# Side-chain replacements in a nanobody against a Streptomyces cupin

This site on a cupin from Streptomyces poses a mixed chemical problem. Its strands and loops set tryptophan rings among charged side chains and exposed backbone, so a binder must cover nonpolar surface while satisfying the polar groups beside it. All structures and outcomes here come from a computational model and, though plausible, have not been checked by experiment.

Target sequence: MTTPAHSPADESADVVSLDVLAQRLLSEAQASTAGRAGRTVAALPGLRATLIALHAGQELAEHQAPGAALLGCLTGWVRLATAEQEWALHQRTLIPIPPEPHRLIADTPAVVMLIVRLT

Starting nanobody: QVQLVESGGGLVRPGGSLRLSCAASGSVSSAKALGWYRQAPGKQRELVARIVSDGDQDYADSVKGRFTISRDNAKNAVYLQMNSLKPEDTAVYYCNAVNSKTNRRLYWGQGTQVTVSS

Here is the predicted structure of the unmutated complex.
């Protein structure tokens, strides 16, 4: 029995279990004095995905209009607010982030994924 | 545009009860979620209770076991029953609705004052 020569490295990325990571990050956020915890789950040329856990009542604000970005909610309830509008996100929802200043508010303990196009 | 009007606030002694009502101009049966938030002076507005279209309910930890959210689709109304009231429940209470369509926009009422004082 013969096998071909083994390649020196496998370039495949590991699969990320979002459910497992989300629960871990929620626990970290509850233990944190800042009330939040984040982790980059993918970093590609021109694209970054970050998972962010927030304690209830925590807020993240962005004062600049972002480039292309998506916000997904994995657990809990969050609100995305601009100067004139608010949207509610719950698990299994996704919104393109408006190209304007905005705030993300956790109404419950929550985990979101932020996907951002980098230049 | 959905309009929401709260009523039933007032002054009550600690340990007392109040029932807040919210009348909606749109159908509450079609909302993704209906809720009550509150804001005390110097504090951020916080979720108190939410009822989701699938029947799930969320409560702030500070009100669990004391407050109950409900809705009456025939009257196009949502209610908050507040029992065992405490001075820290003093706030303006706001009714909230989440649109059921894909936009998930939120609509707010004008608020009703609840004051719990000995």
């Amino acid at each position: 029995m013969t096998t071909p020569a083994h390649s020196p490295a496998d370039e495949s990325a590991d699969v990320v279990s979002l459910d497992v990571l989300a629960q871990r990050l929620l626990s970290e956020a509850q233990a944190s004095t800042a009330g939040r915890a984040g982790r980059t789950v993918a970093a590609l040329p021109g694209l970054r995905a970050t998972l962010i856990a927030l304690h209830a009542g925590q807020e993240l604000a962005e004062h600049q209009a972002p480039g292309a970005a998506l916000l997904g909610c994995l657990t809990g309830w969050v609100r995305l607010a601009t100067a004139e509008q608010e949207w509610a996100l719950h698990q299994r929802t996704l919104i393109p982030i408006p190209p304007e200043p905005h705030r993300l508010i956790a109404d419950t303990p929550a985990v979101v994924m932020l996907i951002v196009r980098l230049t | 545009q959905v309009q929401l009007v709260e009523s039933g606030g007032g002054l009550v002694r600690p340990g007392g009860s109040l029932r807040l009502s919210c009348a909606a101009s749109g159908s509450v049966s079609s909302a993704k979620a209906l809720g009550w938030y509150r804001q005390a002076p110097g504090k951020q507005r916080e979720l108190v209770a939410r009822i989701v279209s699938d029947g799930d309910q969320d409560y702030a930890d500070s009100v669990k076991g004391r407050f109950t959210i409900s809705r009456d689709n025939a009257k196009n109304a949502v209610y908050l029953q507040m029992n065992s009231l405490k001075p820290e429940d003093t706030a303006v209470y706001y009714c909230n609705a989440v649109n059921s369509k894909t936009n998930r926009r939120l609509y707010w009422g004008q608020g009703t004052q609840v004051t719990v004082s000995s």

Residues are numbered sequentially along each chain, without an antibody numbering scheme. Each trial makes replacements in the parent, the best nanobody so far, and they carry forward only where stated.

## Trial 1: K32S and R105V

Binder Lys32, in CDR1, rests against target His90, while Arg105, in CDR3, hydrogen-bonds to target Gln85 and touches Trp87. With K32S and R105V, predicted affinity falls. The model cannot place the variant reliably, and the loss cannot be assigned to either replacement.

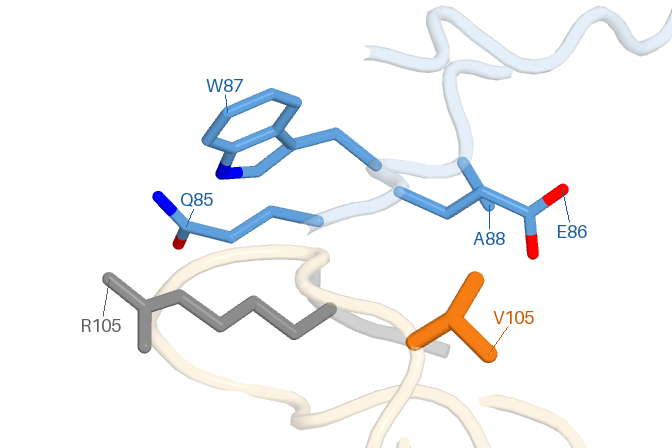
R105V beside target Gln85, Glu86, Trp87 and Ala88, with the old side chain gray, the new one orange and target residues blue. Throughout, dashed lines are the polar contacts of just the one model drawn; some don't hold up in repeat predictions, and the text doesn't count them.

## Trial 2: R50Y

Binder Arg50, in CDR2, lies against target Trp77 and forms a salt bridge with Asp107. R50Y lowers predicted affinity. Tyrosine keeps the tryptophan contact but loses the bridge. Other contacts rearrange, and binder Val98 and Arg104 lose contacts with target Ala88, suggesting that the rigid ring shifts the binder.

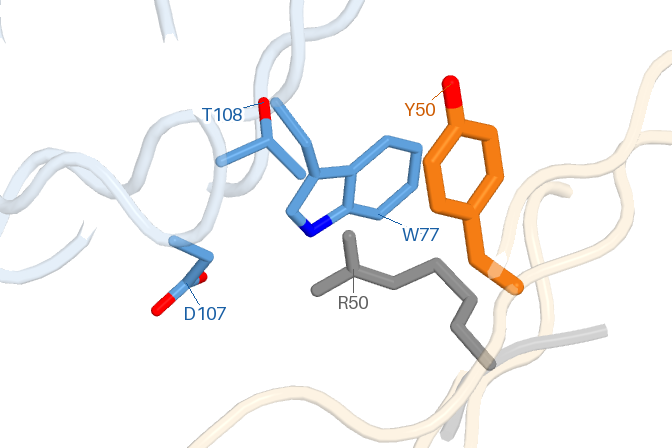
R50Y with target Trp77, Asp107 and Thr108.

## Trial 3: K32Y and R105W

K32Y and R105W put aromatic rings where lysine meets target His90 and arginine meets target Gln85 and Trp87. Predicted affinity is about unchanged. The tyrosine contacts target Trp77, and the tryptophan keeps Trp87. Hydrogen bonds to target Gln85 and His90 disappear while binder Asp58 gains one to Trp77, so gains may offset losses.

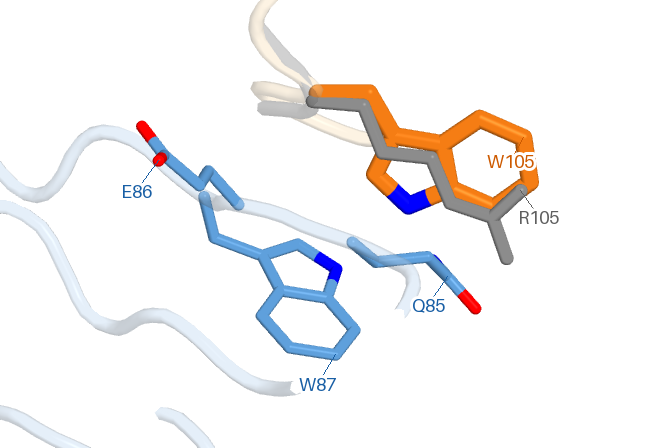
R105W with target Gln85, Glu86 and Trp87.

## Trial 4: L106A

L106A shortens a CDR3 leucine that nestles among target Arg79, Glu86, Trp87 and Ala88 and shares a backbone hydrogen bond with Glu86. Predicted affinity falls, and no dependable complex emerges. A methyl group is probably too small to cover this patch and steady the backbone pairing.

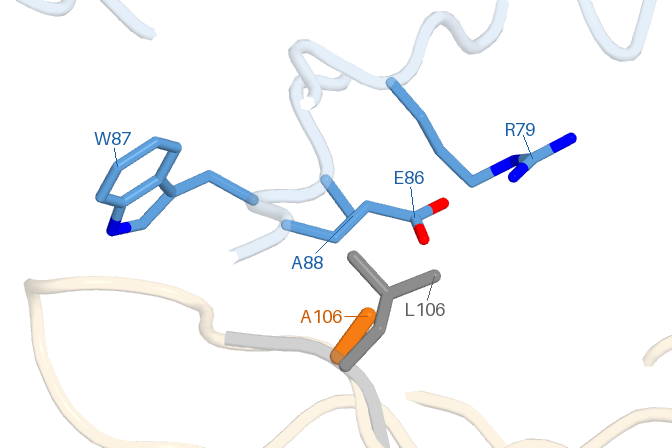
L106A with target Arg79, Glu86, Trp87 and Ala88.

## Trial 5: R104E and L106I

R104E reverses the charge of a CDR3 residue that hydrogen-bonds to target His90 and the backbone of Ala88, while L106I reshapes the leucine near target Arg79. Predicted affinity holds steady. Both new residues keep the old contacts, and binder Trp108 gains packing against target Arg79 and Glu86. Position 104 apparently needs no positive charge.

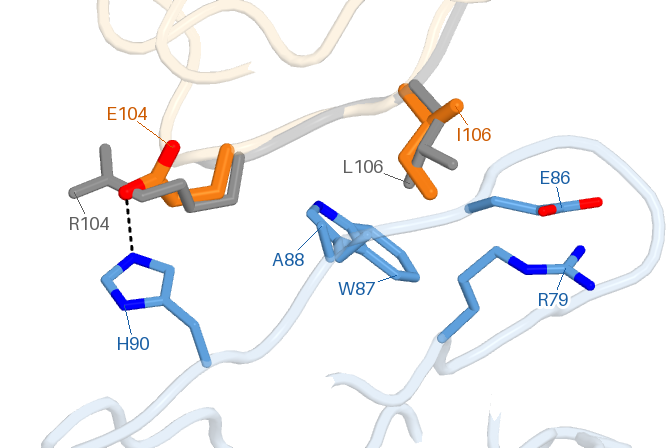
L106I and R104E with target Arg79, Glu86, Trp87, Ala88 and His90.

## Trial 6: A31F and R105L

A31F enlarges a CDR1 residue with no lasting target contact, and R105L removes the arginine that meets target Gln85 and Trp87. Predicted affinity rises, and both replacements enter the parent.

Binder Leu105 lies against target Glu86 and Trp87, while Phe31 finds no consistent partner. Binder Asp58 gains a hydrogen bond to target Trp77, and binder Trp108 loses its bond to Glu86. Leucine plausibly suits the nonpolar ring of Trp87, but an indirect contribution from Phe31 cannot be excluded.

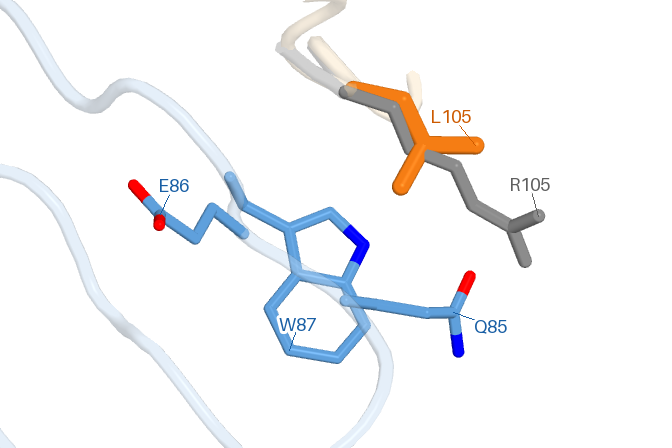
R105L with target Gln85, Glu86 and Trp87.

## Trial 7: L105P and L106V

L105P and L106V alter adjacent CDR3 leucines. The first touches target Glu86 and Trp87, whereas the second has no persistent contact in this parent's model. Predicted affinity falls sharply. Binder Pro105 only grazes Glu86, although Val106 pairs with that residue's backbone and contacts Trp87 and Ala88. Proline may cost packing and constrain the backbone, but this trial alone cannot separate the replacements.

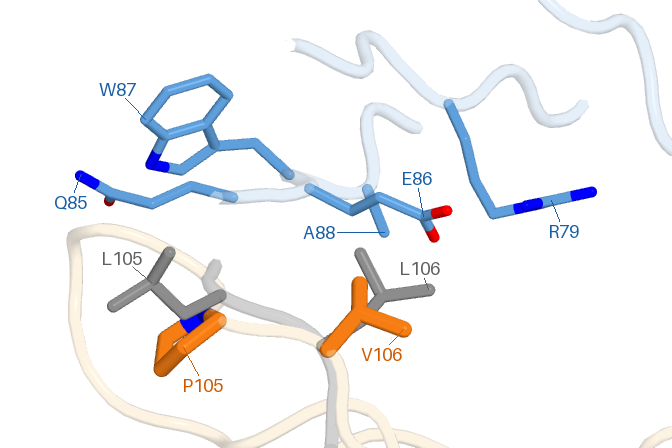
L106V and L105P with target Arg79, Gln85, Glu86, Trp87 and Ala88.

## Trial 8: R50L

R50L puts a neutral, aliphatic side chain where arginine meets target Trp77 and Asp107. Little changes in predicted affinity. Leucine retains Trp77, but the salt bridge goes, as do the contacts of binder Tyr37 with Asp107. The bridge thus seems dispensable, and tyrosine's earlier cost may owe more to shape than to charge.

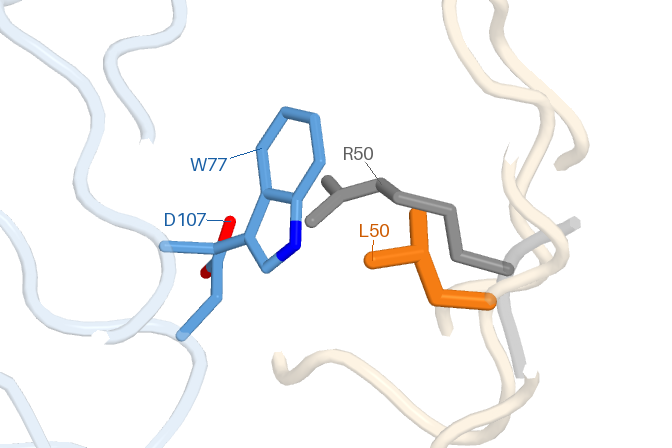
R50L with target Trp77 and Asp107.

## Trial 9: R104N

In this parent, binder Arg104 only brushes target Glu86 and Trp87. R104N raises predicted affinity and is carried forward.

Asparagine sits against target Ala88, pairs with it backbone to backbone, and forms further hydrogen bonds to that backbone and to His90. Binder Lys32 also gains contact with target Trp77. The short amide probably fits these nearby polar groups more readily than a long, flexible arginine does.

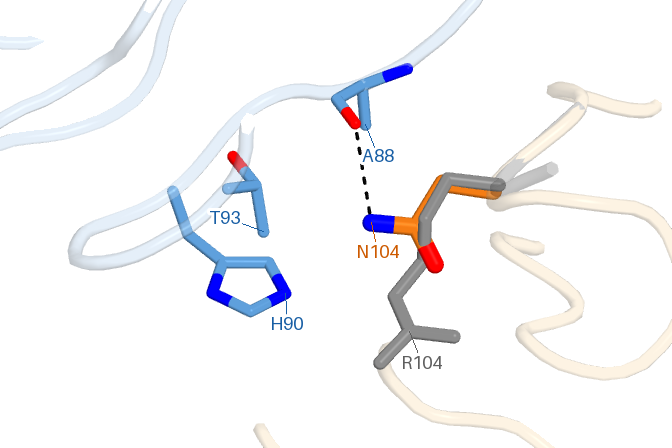
R104N with target Ala88, His90 and Thr93.

## Trial 10: L106V

Binder Leu106 now contacts target Arg79, Glu86, Trp87 and Ala88. With L106V alone, predicted affinity rises, and the variant becomes the parent.

Valine keeps those contacts and the backbone bond to Glu86, while binder Trp108 gains packing against Arg79. Valine's compact shape and preference for extended backbone may suit pairing along the target strand. The result also points to proline as the likelier liability in trial 7, although the parents differ.

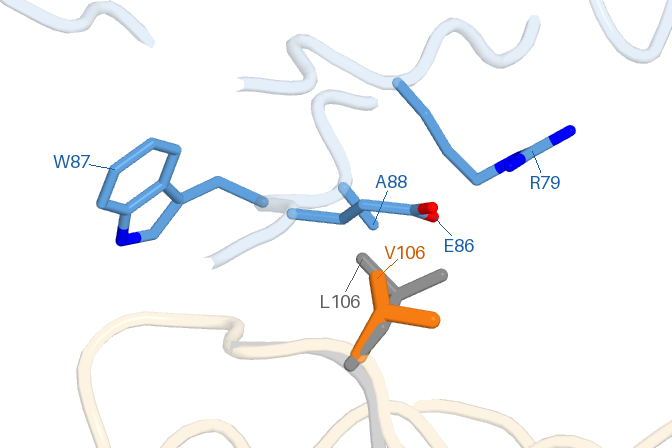
L106V with target Arg79, Glu86, Trp87 and Ala88.

## Trial 11: S30D and V52E

S30D changes a CDR1 serine with no regular target partner, and V52E changes a CDR2 valine that touches target Trp77. Predicted affinity stays level. Binder Asp30 remains unengaged, while Glu52 keeps the packing and adds a hydrogen bond to Trp77. The cost of stripping water from a carboxylate may cancel that gain.

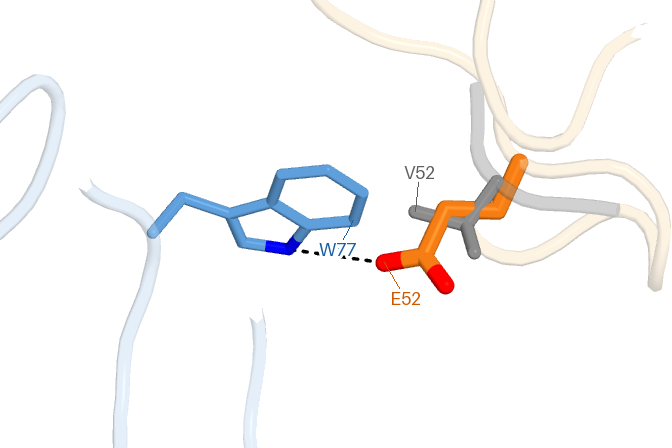
V52E with target Trp77.

## Trial 12: V28I

V28I slightly enlarges a CDR1 residue that makes no sustained contact with the target. The variant roughly matches the parent in predicted affinity. Isoleucine likewise stays out of the interface, which probably explains the tolerance.

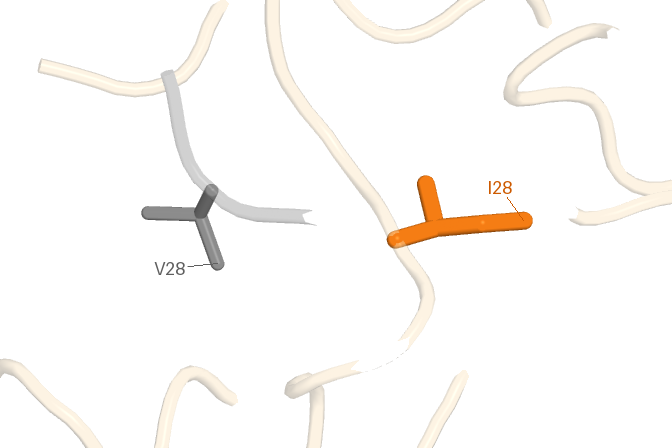
V28I, with the old binder laid onto the new pose and no target residue near enough to draw.

## Trial 13: R50A and V98G

R50A trims the arginine that meets target Trp77 and Asp107, and V98G removes a CDR3 side chain resting on target Ala88. A large fall in predicted affinity follows, with no reliable placement of the binder. Losing packing in both places is a plausible cause, and glycine may also loosen CDR3, but the individual effects are unresolved.

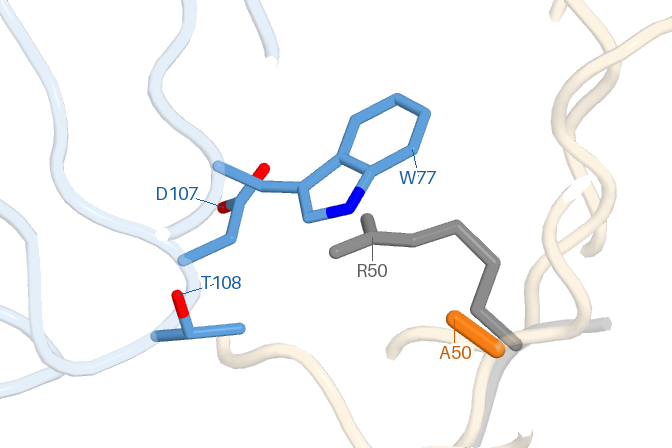
R50A, with the variant laid onto the parent's pose beside target Trp77, Asp107 and Thr108.

## Trial 14: V52E and Q57T

V52E again replaces the valine against target Trp77, while Q57T changes a CDR2 glutamine lacking stable target contacts. Predicted affinity hardly moves. Glutamate again hydrogen-bonds to Trp77 and threonine finds no partner, suggesting that the added bond brings little net benefit.

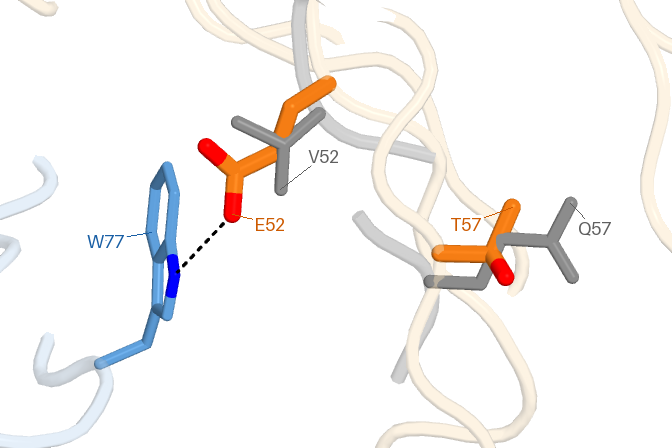
V52E and Q57T with target Trp77.

## Trial 15: N103G

Binder Asn103, in CDR3, makes only glancing contact with target Trp87. N103G leaves predicted affinity much the same. Glycine keeps the marginal contact, so the amide probably contributes little.

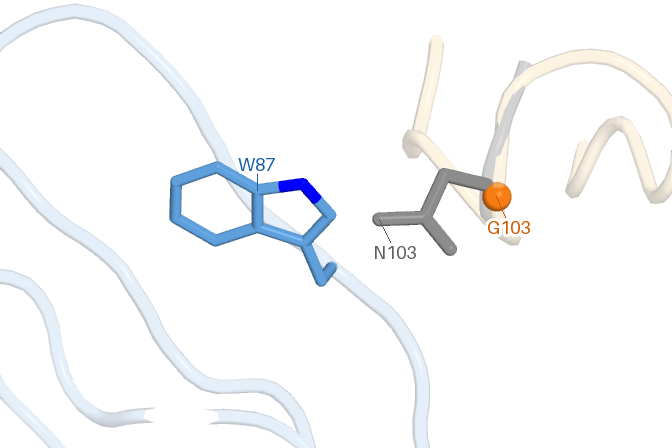
N103G with target Trp87.

## Trial 16: V52E

V52E by itself replaces the valine beside target Trp77. There is no clear change in predicted affinity. Glutamate touches and hydrogen-bonds to Trp77, while binder Arg50 loses its salt bridge to target Asp107. Because the other V52E variants keep that bridge and also stay level, its loss is unlikely to hide a substantial gain.

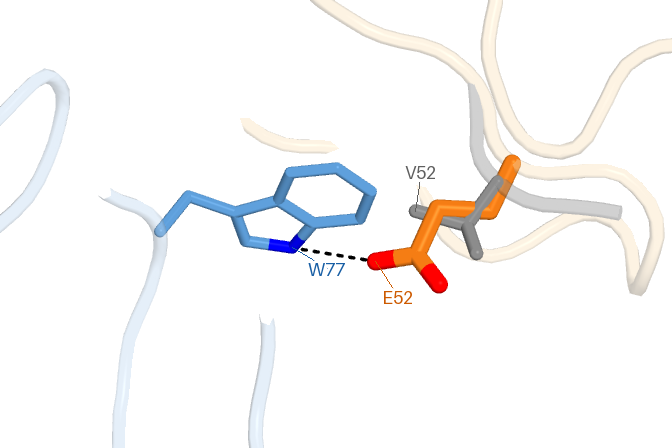
V52E beside target Trp77.

## Trial 17: Q57T and N99S

Q57T and N99S shorten polar residues in CDR2 and CDR3, neither of which consistently reaches the target. Predicted affinity remains comparable to the parent's. The new residues also stay clear, yet binder Arg50 loses its bridge to target Asp107 and binder Asn104 its bond to target His90. The contacts do not explain why these losses are tolerated.

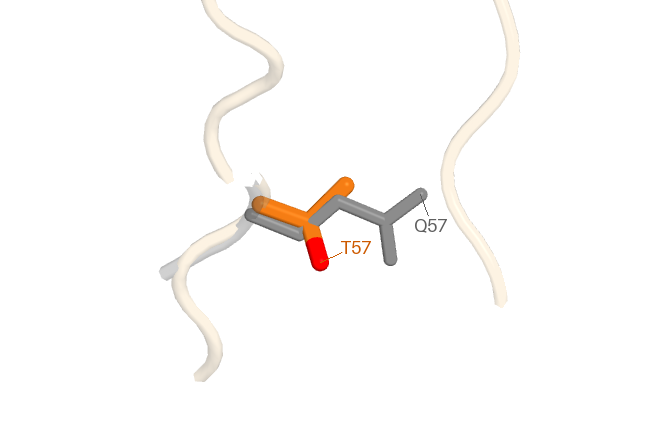
Q57T, with no target residue near enough to draw.

## The best design and what the target favors

The best design carries A31F, R104N, R105L and L106V. Its predicted affinity is far above that of the starting nanobody, and its interface is modelled with confidence.

Final sequence: QVQLVESGGGLVRPGGSLRLSCAASGSVSSFKALGWYRQAPGKQRELVARIVSDGDQDYADSVKGRFTISRDNAKNAVYLQMNSLKPEDTAVYYCNAVNSKTNNLVYWGQGTQVTVSS

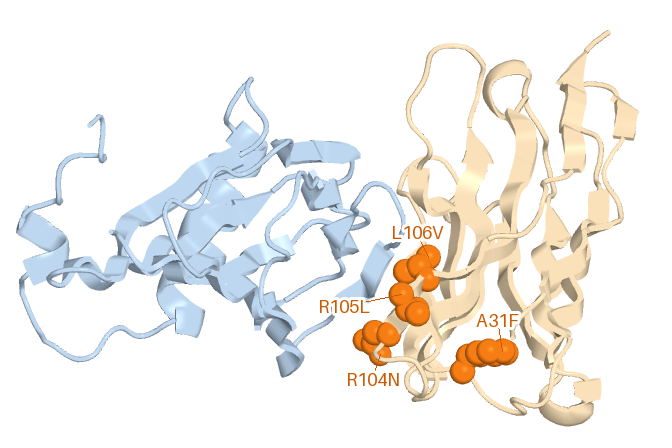
The whole final complex, with the target pale blue, the binder pale orange and side chains that differ from the start as orange spheres.

The predictions favor a CDR3 that pairs its backbone with target Glu86 and Ala88. The preferred binder residues are a short polar asparagine at 104, a compact branched valine at 106 and, less certainly because it arrives with Phe31, a nonpolar leucine at 105 against target Trp87.

Binder Lys32, Ala33, Arg50 and Val52 cover target Trp77, and binder Val98 meets target Ala88. At position 50, a sizeable nonaromatic side chain appears to matter more than charge. The framework also takes part, with Tyr37 and Leu47 at target Asp107, Gln44 at target Glu59, and Trp108 at target Arg79 and Glu86.

The predictions disfavor alanine at binder position 106 and tyrosine at 50, along with the pairs K32S with R105V, L105P with L106V, and R50A with V98G. An extra hydrogen bond from position 52 brings no evident gain in predicted affinity, nor do the peripheral replacements tried at 28, 30, 57, 99 and 103.